# Pairing a minibinder with the strand edge of a zinc hydrolase

A tryptophan was the landmark of this site, set on a short strand beside a phenylalanine, with a lysine-bearing loop on one side and a glutamate-rich strand edge on the other. The site belonged to a Zn-dependent hydrolase of the beta-lactamase-like fold from Candidatus Jorgensenbacteria, possibly one domain of a larger protein.

Target sequence: MVINWYGENYFKIQSGKLVVLIDPTNNRALRGADLIISTQPASLIYEHPAEKKQFWVEHQGEYEFSGIFIQGWRTDSQEGKEKTIYQLIWEDIKIAVFGYLTKETKEIKEVVVPEIKGSDIIIASPELNDLIKTLKPKIFIPSLVDSKSLPSKLSKILGNIKINPEEKLVIKKKDLDGIFNLTIKCLNY

Starting minibinder, 66 residues: MKRRAKVRISEEGDFIVLRMRIYGPKGKPKEIIYQLPADPDDPEANRELQRVLRDFYREAEELERE

Modelled complex:
């Protein structure tokens, strides 16, 4: 499994022939995607020749696509937009995606957190640091921050942790078995 | 709440099959099965897929709110 970041909450996750996008904001990888997951209402107005069928998920619920299981929980609005938190289970790897959420609410803490406990990877804003510490993932991938200022911001929020940005994360399920403490994977683009 | 939309997408022969289920507040499911040609180079089928999904999400939002 390979995870790339294109800024904000725009992520690409790929394994084998399958390409998943999270919250695409431009057409950089859009034509190659098999599955698109939207954590908030967005007008993805990119009309492209439909040479390839693309499934998209923008609502809470349960979804199964080509061995990828997706669960989504709608949360209360932040910044006037309804948000959905997703967990993907793919190749026995559990990835929770918090999208554009920057505040931990009572609903998230009481309804969503119990459902996504045991997530291996969390993709979220560093502003959700208390939630990340509660969930105790093996890997945290920060989103929504400028990759240049990210190491300083994370050090202030999560303590003095040395952070070296990387182009991508390459991971398999068995690599997670070797992770005993939270690993922060700062990606750049 | 507790009721959630459920969608399974699979390839079955020459077709992609969408098995879709929505639950309302009363918990009784509404089921929809939709089939598209599996041909990867069929622009009409992709436009139809986008339309089907959009309509499903709109209906799911309405039913879940009630």
């Amino acid at each position: 499994m390979v995870i790339n970041w294109y800024g904000e909450n725009y992520f690409k996750i790929q394994s084998g022939k399958l390409v998943v996008l999270i919250d695409p904001t431009n057409n950089r990888a859009l034509r190659g995607a098999d599955l698109i997951i939207s954590t908030q209402p967005a007008s993805l107005i990119y009309e492209h020749p439909a040479e390839k069928k693309q499934f998209w998920v923008e609502h809470q619920g349960e979804y199964e696509f080509s061995g990828i299981f997706i669960q989504g929980w709608r949360t209360d609005s932040q910044e006037g937009k309804e948000k959905t938190i997703y967990q993907l289970i793919w190749e026995d790897i559990k990835i929770a995606v918090f999208g554009y959420l920057t505040k931990e609410t009572k609903e998230i803490k009481e309804v969503v957190v119990p459902e996504i406990k045991g997530s291996d990877i969390i993709i979220a804003s560093p502003e959700l640091n208390d939630l990340i510490k509660t969930l105790k993932p093996k890997i945290f991938i920060p989103s929504l921050v400028d990759s240049k200022s990210l190491p300083s911001k994370l050090s202030k929020i999560l303590g003095n942790i040395k952070i070296n940005p990387e182009e991508k994360l390459v991971i398999k399920k068995k690599d997670l078995d070797g992770i005993f403490n939270l690993t922060i994977k700062c990606l750049n683009y | 709440m507790k009721r959630r939309a459920k969608v399974r997408i699979s390839e079955e022969g020459d077709f992609i099959v969408l098995r879709m289920r929505i639950y309302g507040p009363k918990g009784k499911p509404k089921e929809i099965i939709y089939q598209l040609p599996a041909d990867p180079d069929d622009p009409e089928a992709n436009r139809e897929l986008q339309r089907v999904l959009r309509d499903f999400y709109r209906e799911a939002e309405e039913l879940e709110r009630e």

All structures and effects described here came from computation and interface scoring, with none measured by experiment.

At the outset, the binder's first strand paired with the backbone of target Glu62 and Glu64. Binder Ile9 and Ile16 rested on target Phe55, while the binder's helix crossed target Trp56 and reached Arg74. Each variant combined several swaps, so no outcome could be assigned to one alone.

## The paired strand and the helix beside it

The first variant put glutamate in place of binder Arg4, isoleucine in place of Val7 and arginine in place of Ser10. It was superior to the start by the score. Glu4 hydrogen-bonded to target Gln60, which the arginine had only grazed. The larger Ile7 kept the backbone pairing and the contact with target Tyr63, and also reached His59. Arg10 formed a salt bridge with target Glu64, where serine had found no lasting partner. All three swaps were carried forward.

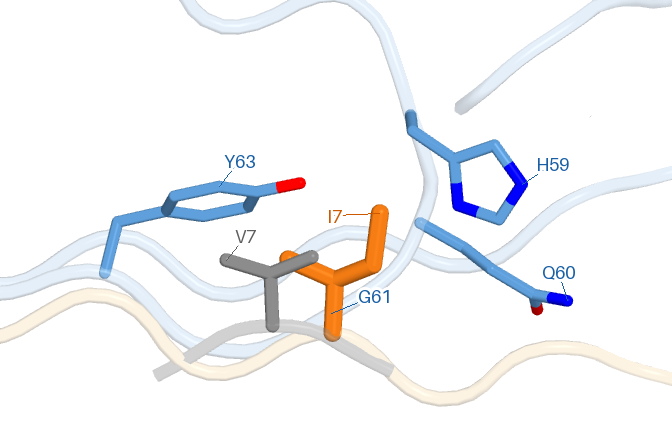
Isoleucine in place of binder Val7 near target His59, Gln60 and Tyr63, with the old side chain gray, the new one orange and target residues blue. Dashes in these pictures mark polar contacts in a single prediction; the text follows the consensus of the predictions, so the two can differ.

On the binder's helix came phenylalanine in place of Asn46, methionine in place of Arg47 and glutamine in place of Ala60. Predicted affinity was far lower than for the best design so far. Asn46 had hydrogen-bonded to the backbone of target Ala50, which phenylalanine's side chain cannot do. The complex could not be modelled with confidence, however, so the cause remained uncertain.

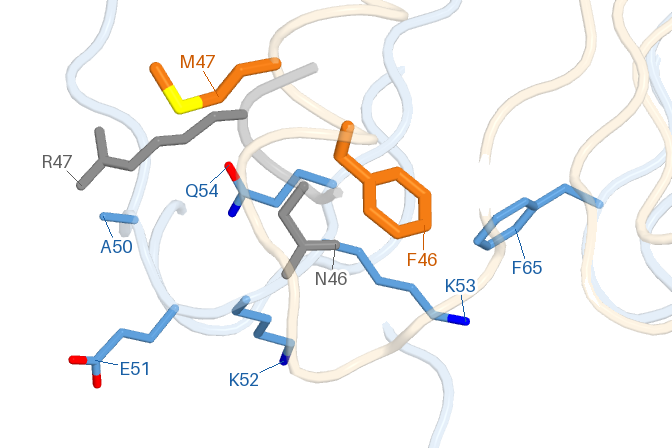
Phenylalanine in place of binder Asn46 and methionine in place of Arg47, by target Ala50, Lys52 and Lys53.

Lysine in place of binder Arg8, phenylalanine in place of Arg47 and arginine in place of Glu64 were together expected to hurt. Lys8 gained a salt bridge to target Glu62, but Phe47 lost touch with target Ala50. Binder Glu64 had bonded to target His59 and paired with Arg74. Its replacement set two positive charges side by side, a likely penalty.

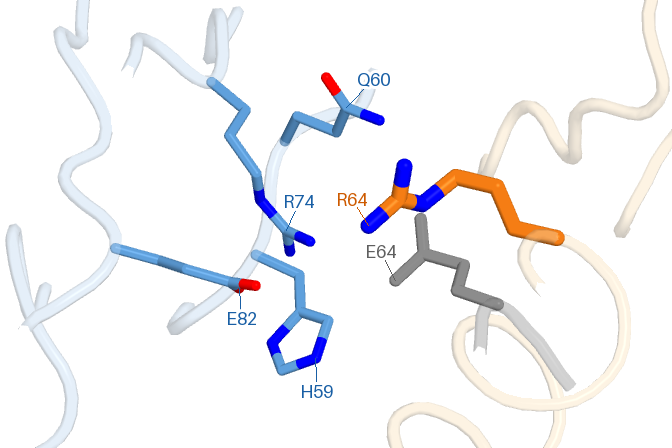
Arginine in place of binder Glu64, with target His59, Arg74 and Glu82.

## The tryptophan strand and its flanks

With glutamine in place of binder Leu53 and leucine in place of Glu61, predicted affinity was higher. Gln53 still lay against target Trp56 and added hydrogen bonds to the backbone of Gln54 and Trp56. An amide suits such a spot because it can cover a ring while satisfying exposed backbone groups. Leu61 gave up a salt bridge to target Arg74, but also removed a negative charge near Glu82. This became the best design so far.

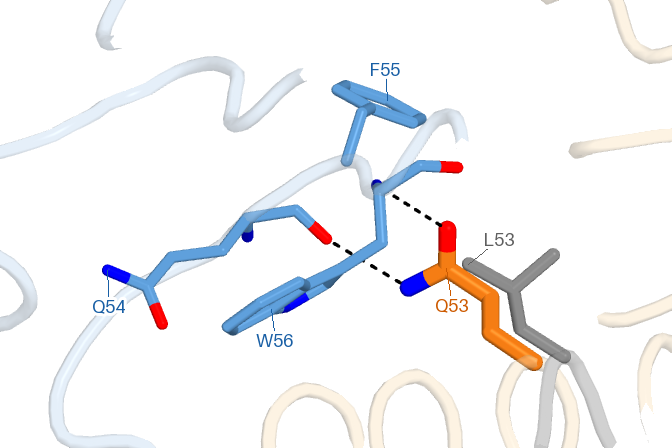
Glutamine in place of binder Leu53, beside target Gln54, Phe55 and Trp56.

The next variant had tyrosine in place of binder Glu4, asparagine in place of Gln53 and asparagine in place of Glu64. It was far inferior by the score. Tyr4 lay against target Gln60 and Gly61 without the earlier hydrogen bond. The shorter Asn53 reached the backbone of target Trp56 but no longer that of Gln54, and Asn64 lost the salt bridge to target Arg74. The binder also shifted as a whole.

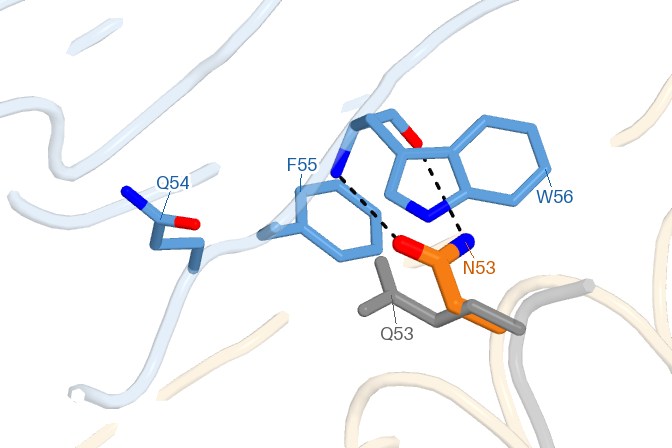
Asparagine in place of binder Gln53, along target Gln54, Phe55 and Trp56.

Valine in place of binder Ile32, glutamate in place of Gln50 and glutamate in place of Leu61 lowered predicted affinity sharply. Neither residue at position 32 held a contact with the target. Gln50 had rested on target Tyr46 and Ala50, whereas Glu50 only brushed Tyr46, perhaps because a charge is costly to shield from water there. The restored Glu61 did not recover its salt bridge.

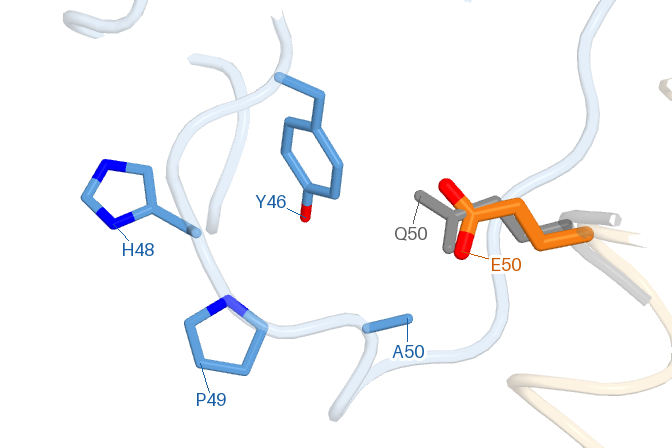
Glutamate in place of binder Gln50, near target Tyr46, His48 and Ala50.

Three starting residues then returned: valine in place of binder Ile7, serine in place of Arg10 and leucine in place of Gln53. The combination was expected to hurt. Val7 kept the same partners as isoleucine, and position 10 hardly met target Glu64 in either model. The clearest loss was at Leu53, which could not bond to the backbone of target Gln54 and Trp56, further suggesting that the amide mattered.

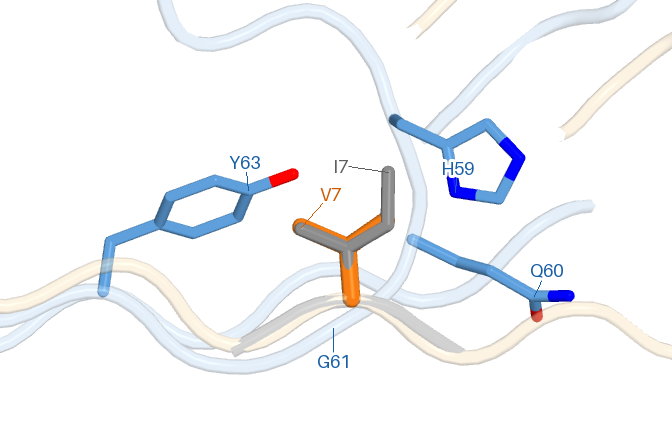
Valine in place of binder Ile7, beside target His59, Gln60 and Tyr63.

## The lysine loop and the binder's N-terminus

A variant with aspartate in place of binder Ile16 and serine in place of Asn46 was greatly inferior by the score. Asp16 traded packing on target Phe55 for a salt bridge to Lys53, while the smaller Ser46 kept Lys53 but lost Lys52. An exposed ion pair was probably poor compensation for nonpolar cover on an aromatic ring.

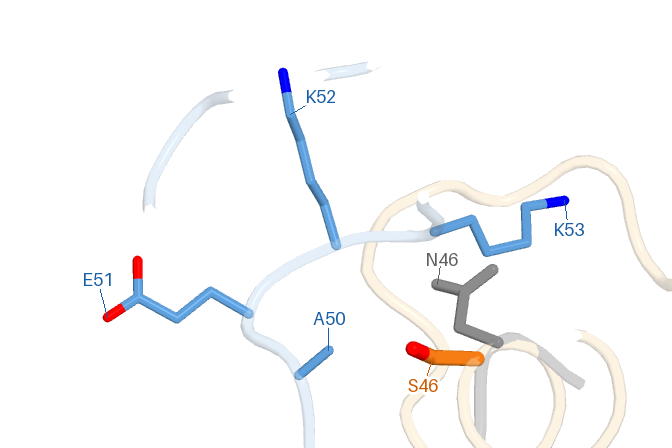
Serine in place of binder Asn46, by the target loop from Ala50 to Lys53.

Predicted affinity was lower with isoleucine in place of binder Leu49, asparagine in place of Gln50 and methionine in place of Leu61. Ile49 settled on target Lys53, and Met61 found no lasting partner. Asn50 bonded to the backbone of target Ala50, Lys52 and Gln54, but gave up glutamine's packing on Tyr46 and Ala50. The new hydrogen bonds did not translate into an overall gain.

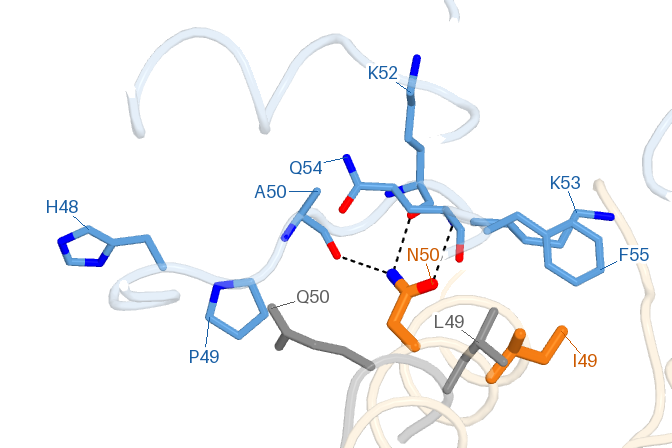
Asparagine in place of binder Gln50 and isoleucine in place of Leu49, near target Ala50, Lys53 and Gln54.

Tyrosine in place of binder Arg3, valine in place of Ala5 and phenylalanine in place of Leu49 were together expected to help. Tyr3 made a backbone hydrogen bond to target Gln60. Val5, whose branched side chain favors strands, packed against target His59 and Tyr63 and paired with the backbone of Gln60 and Glu62. Phe49 spread over target Lys53, Gln54 and Phe55, which leucine had only skimmed. Binder Ile7 moved from target His59 to Phe55. This variant became the best design so far.

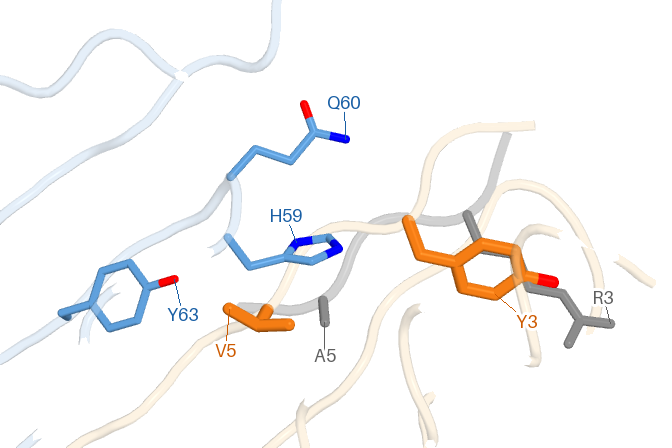
Valine in place of binder Ala5 and tyrosine in place of Arg3, with target His59, Gln60 and Tyr63.

Next came glutamine in place of binder Lys6, isoleucine in place of Pro40 and glutamine in place of Arg47. The result was inferior by the score. Positions 6 and 47 stayed marginal to the interface. Ile40 gained a backbone hydrogen bond to target Lys53, but binder Asp39 and Asn46 lost their bonds to that lysine. Removing the rigid proline may have rearranged the binder's loop.

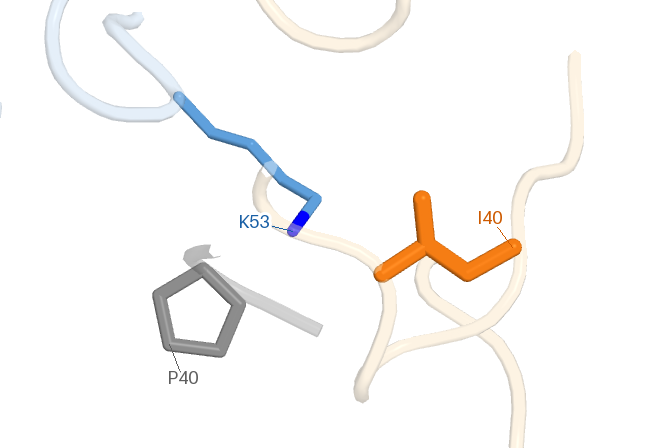
Isoleucine in place of binder Pro40, next to target Lys53.

Proline in place of binder Val5, tyrosine in place of Asn46 and isoleucine in place of Gln50 gave much lower predicted affinity. Proline lacks the backbone NH used in strand pairing, and Pro5 lost both the pairing with target Glu62 and the packing on His59 and Tyr63. Tyr46 lay along the target loop without asparagine's hydrogen bonds to Glu51 and Lys53. Ile50 likewise dropped glutamine's bonds to the backbone of target Ile45 and His48.

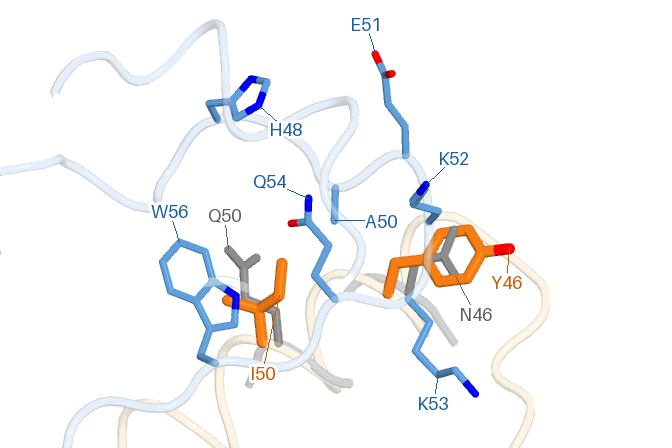
Tyrosine in place of binder Asn46 and isoleucine in place of Gln50, near target His48, Ala50, Lys53 and Trp56.

## The aromatic patch and the rim

Asparagine in place of binder Arg8, with glutamate in place of Phe49, was expected to hurt badly. Asn8 exchanged packing on target Glu64 for a hydrogen bond to it. Glu49 still touched target Phe55 but lost Lys53 and Gln54, and formed no salt bridge with the lysine. That patch seemed to prefer a broad nonpolar face to a complementary charge.

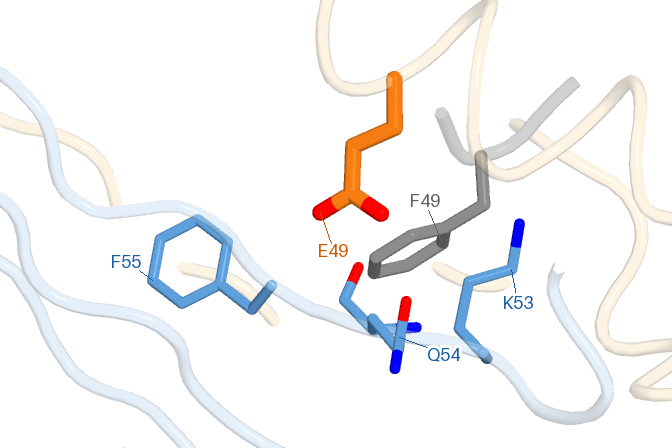
Glutamate in place of binder Phe49, against target Lys53, Gln54 and Phe55.

In the binder's loops, glutamine in place of Lys2 and leucine in place of Asp39 lowered predicted affinity. Lys2 had formed a salt bridge with target Glu107 and bonded to the backbone of Arg74, while Asp39 had made a backbone hydrogen bond to target Lys53. Neither replacement held on to the target, suggesting that these outlying contacts contributed.

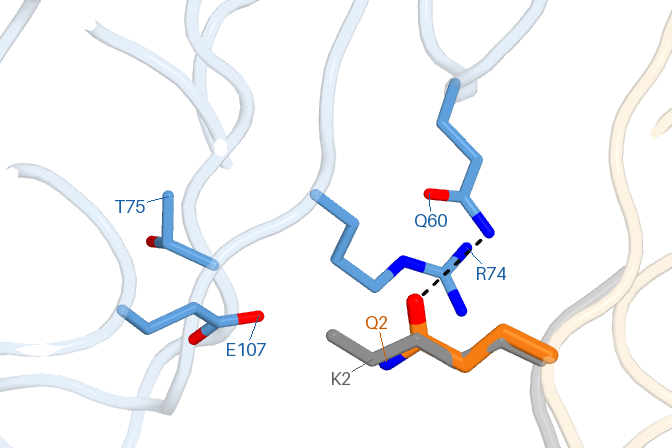
Glutamine in place of binder Lys2, with target Arg74 and Glu107.

The variant with arginine in place of binder Glu4, lysine in place of Val5 and leucine in place of Phe49 was far inferior by the score. Arg4 left target Gln60, and Lys5 lost valine's packing and backbone pairing. Leu49 once more only skimmed target Lys53, Gln54 and Phe55. Both the strand and the helix thus appeared to loosen their hold.

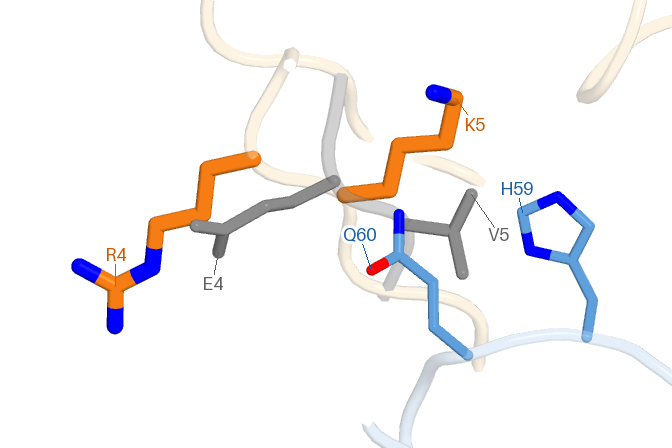
Lysine in place of binder Val5 and arginine in place of Glu4, by target His59 and Gln60.

With leucine in place of binder Arg8, aspartate in place of Arg47 and isoleucine in place of Tyr57, predicted affinity fell steeply. Leu8 still rested on target Glu64, and Asp47 gained a bond to the backbone of target Ala50. Tyr57, however, had spanned target Trp56, Glu58 and His59 and hydrogen-bonded to the Trp56 backbone. Ile57 kept only His59, making the lost ring and hydroxyl the likeliest cause.

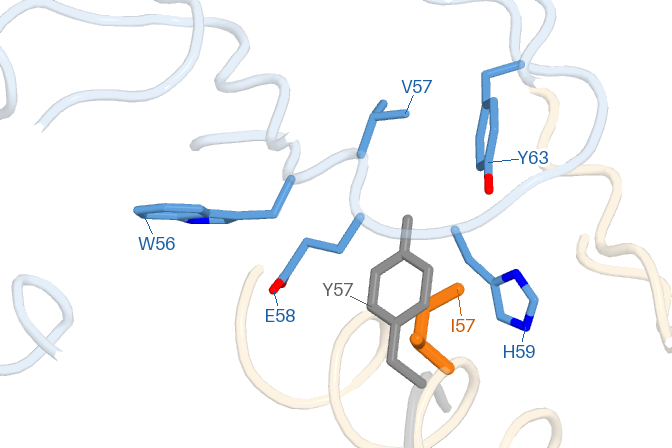
Isoleucine in place of binder Tyr57, near target Trp56, Glu58 and His59.

## The whole interface

The best design overall carried Tyr3, Glu4, Val5, Ile7, Arg10, Phe49, Gln53 and Leu61 as its changes from the start. It was far superior to the starting binder by the score, and its interface was modelled with confidence.

Final sequence: MKYEVKIRIREEGDFIVLRMRIYGPKGKPKEIIYQLPADPDDPEANREFQRVQRDFYREALELERE

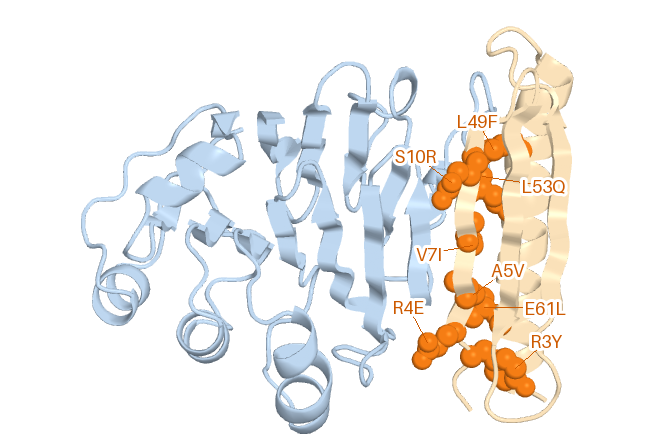
The final complex, with the target pale blue, the binder pale orange and side chains that differ from the start as orange spheres.

The predictions favored a binder strand paired with target Gln60, Glu62 and Glu64, with branched nonpolar side chains at binder positions 5, 7 and 9 covering target His59, Tyr63, Phe55 and Phe65. On the binder's helix, they favored phenylalanine at 49 over target Lys53 to Phe55, and tyrosine at 57 against target Trp56. Amides of the right length, binder Asn46, Gln50 and Gln53, combined packing with hydrogen bonds to the target's backbone. At the rim, binder Lys2, Arg10 and Glu64 met opposite charges on target Glu107, Glu64 and Arg74.

Although the swaps were tested only in groups, the predictions argued against proline or lysine at binder position 5, acidic residues at 16, 49 or 50, shortened or nonpolar substitutes for the helix amides, and a positive charge facing target Arg74.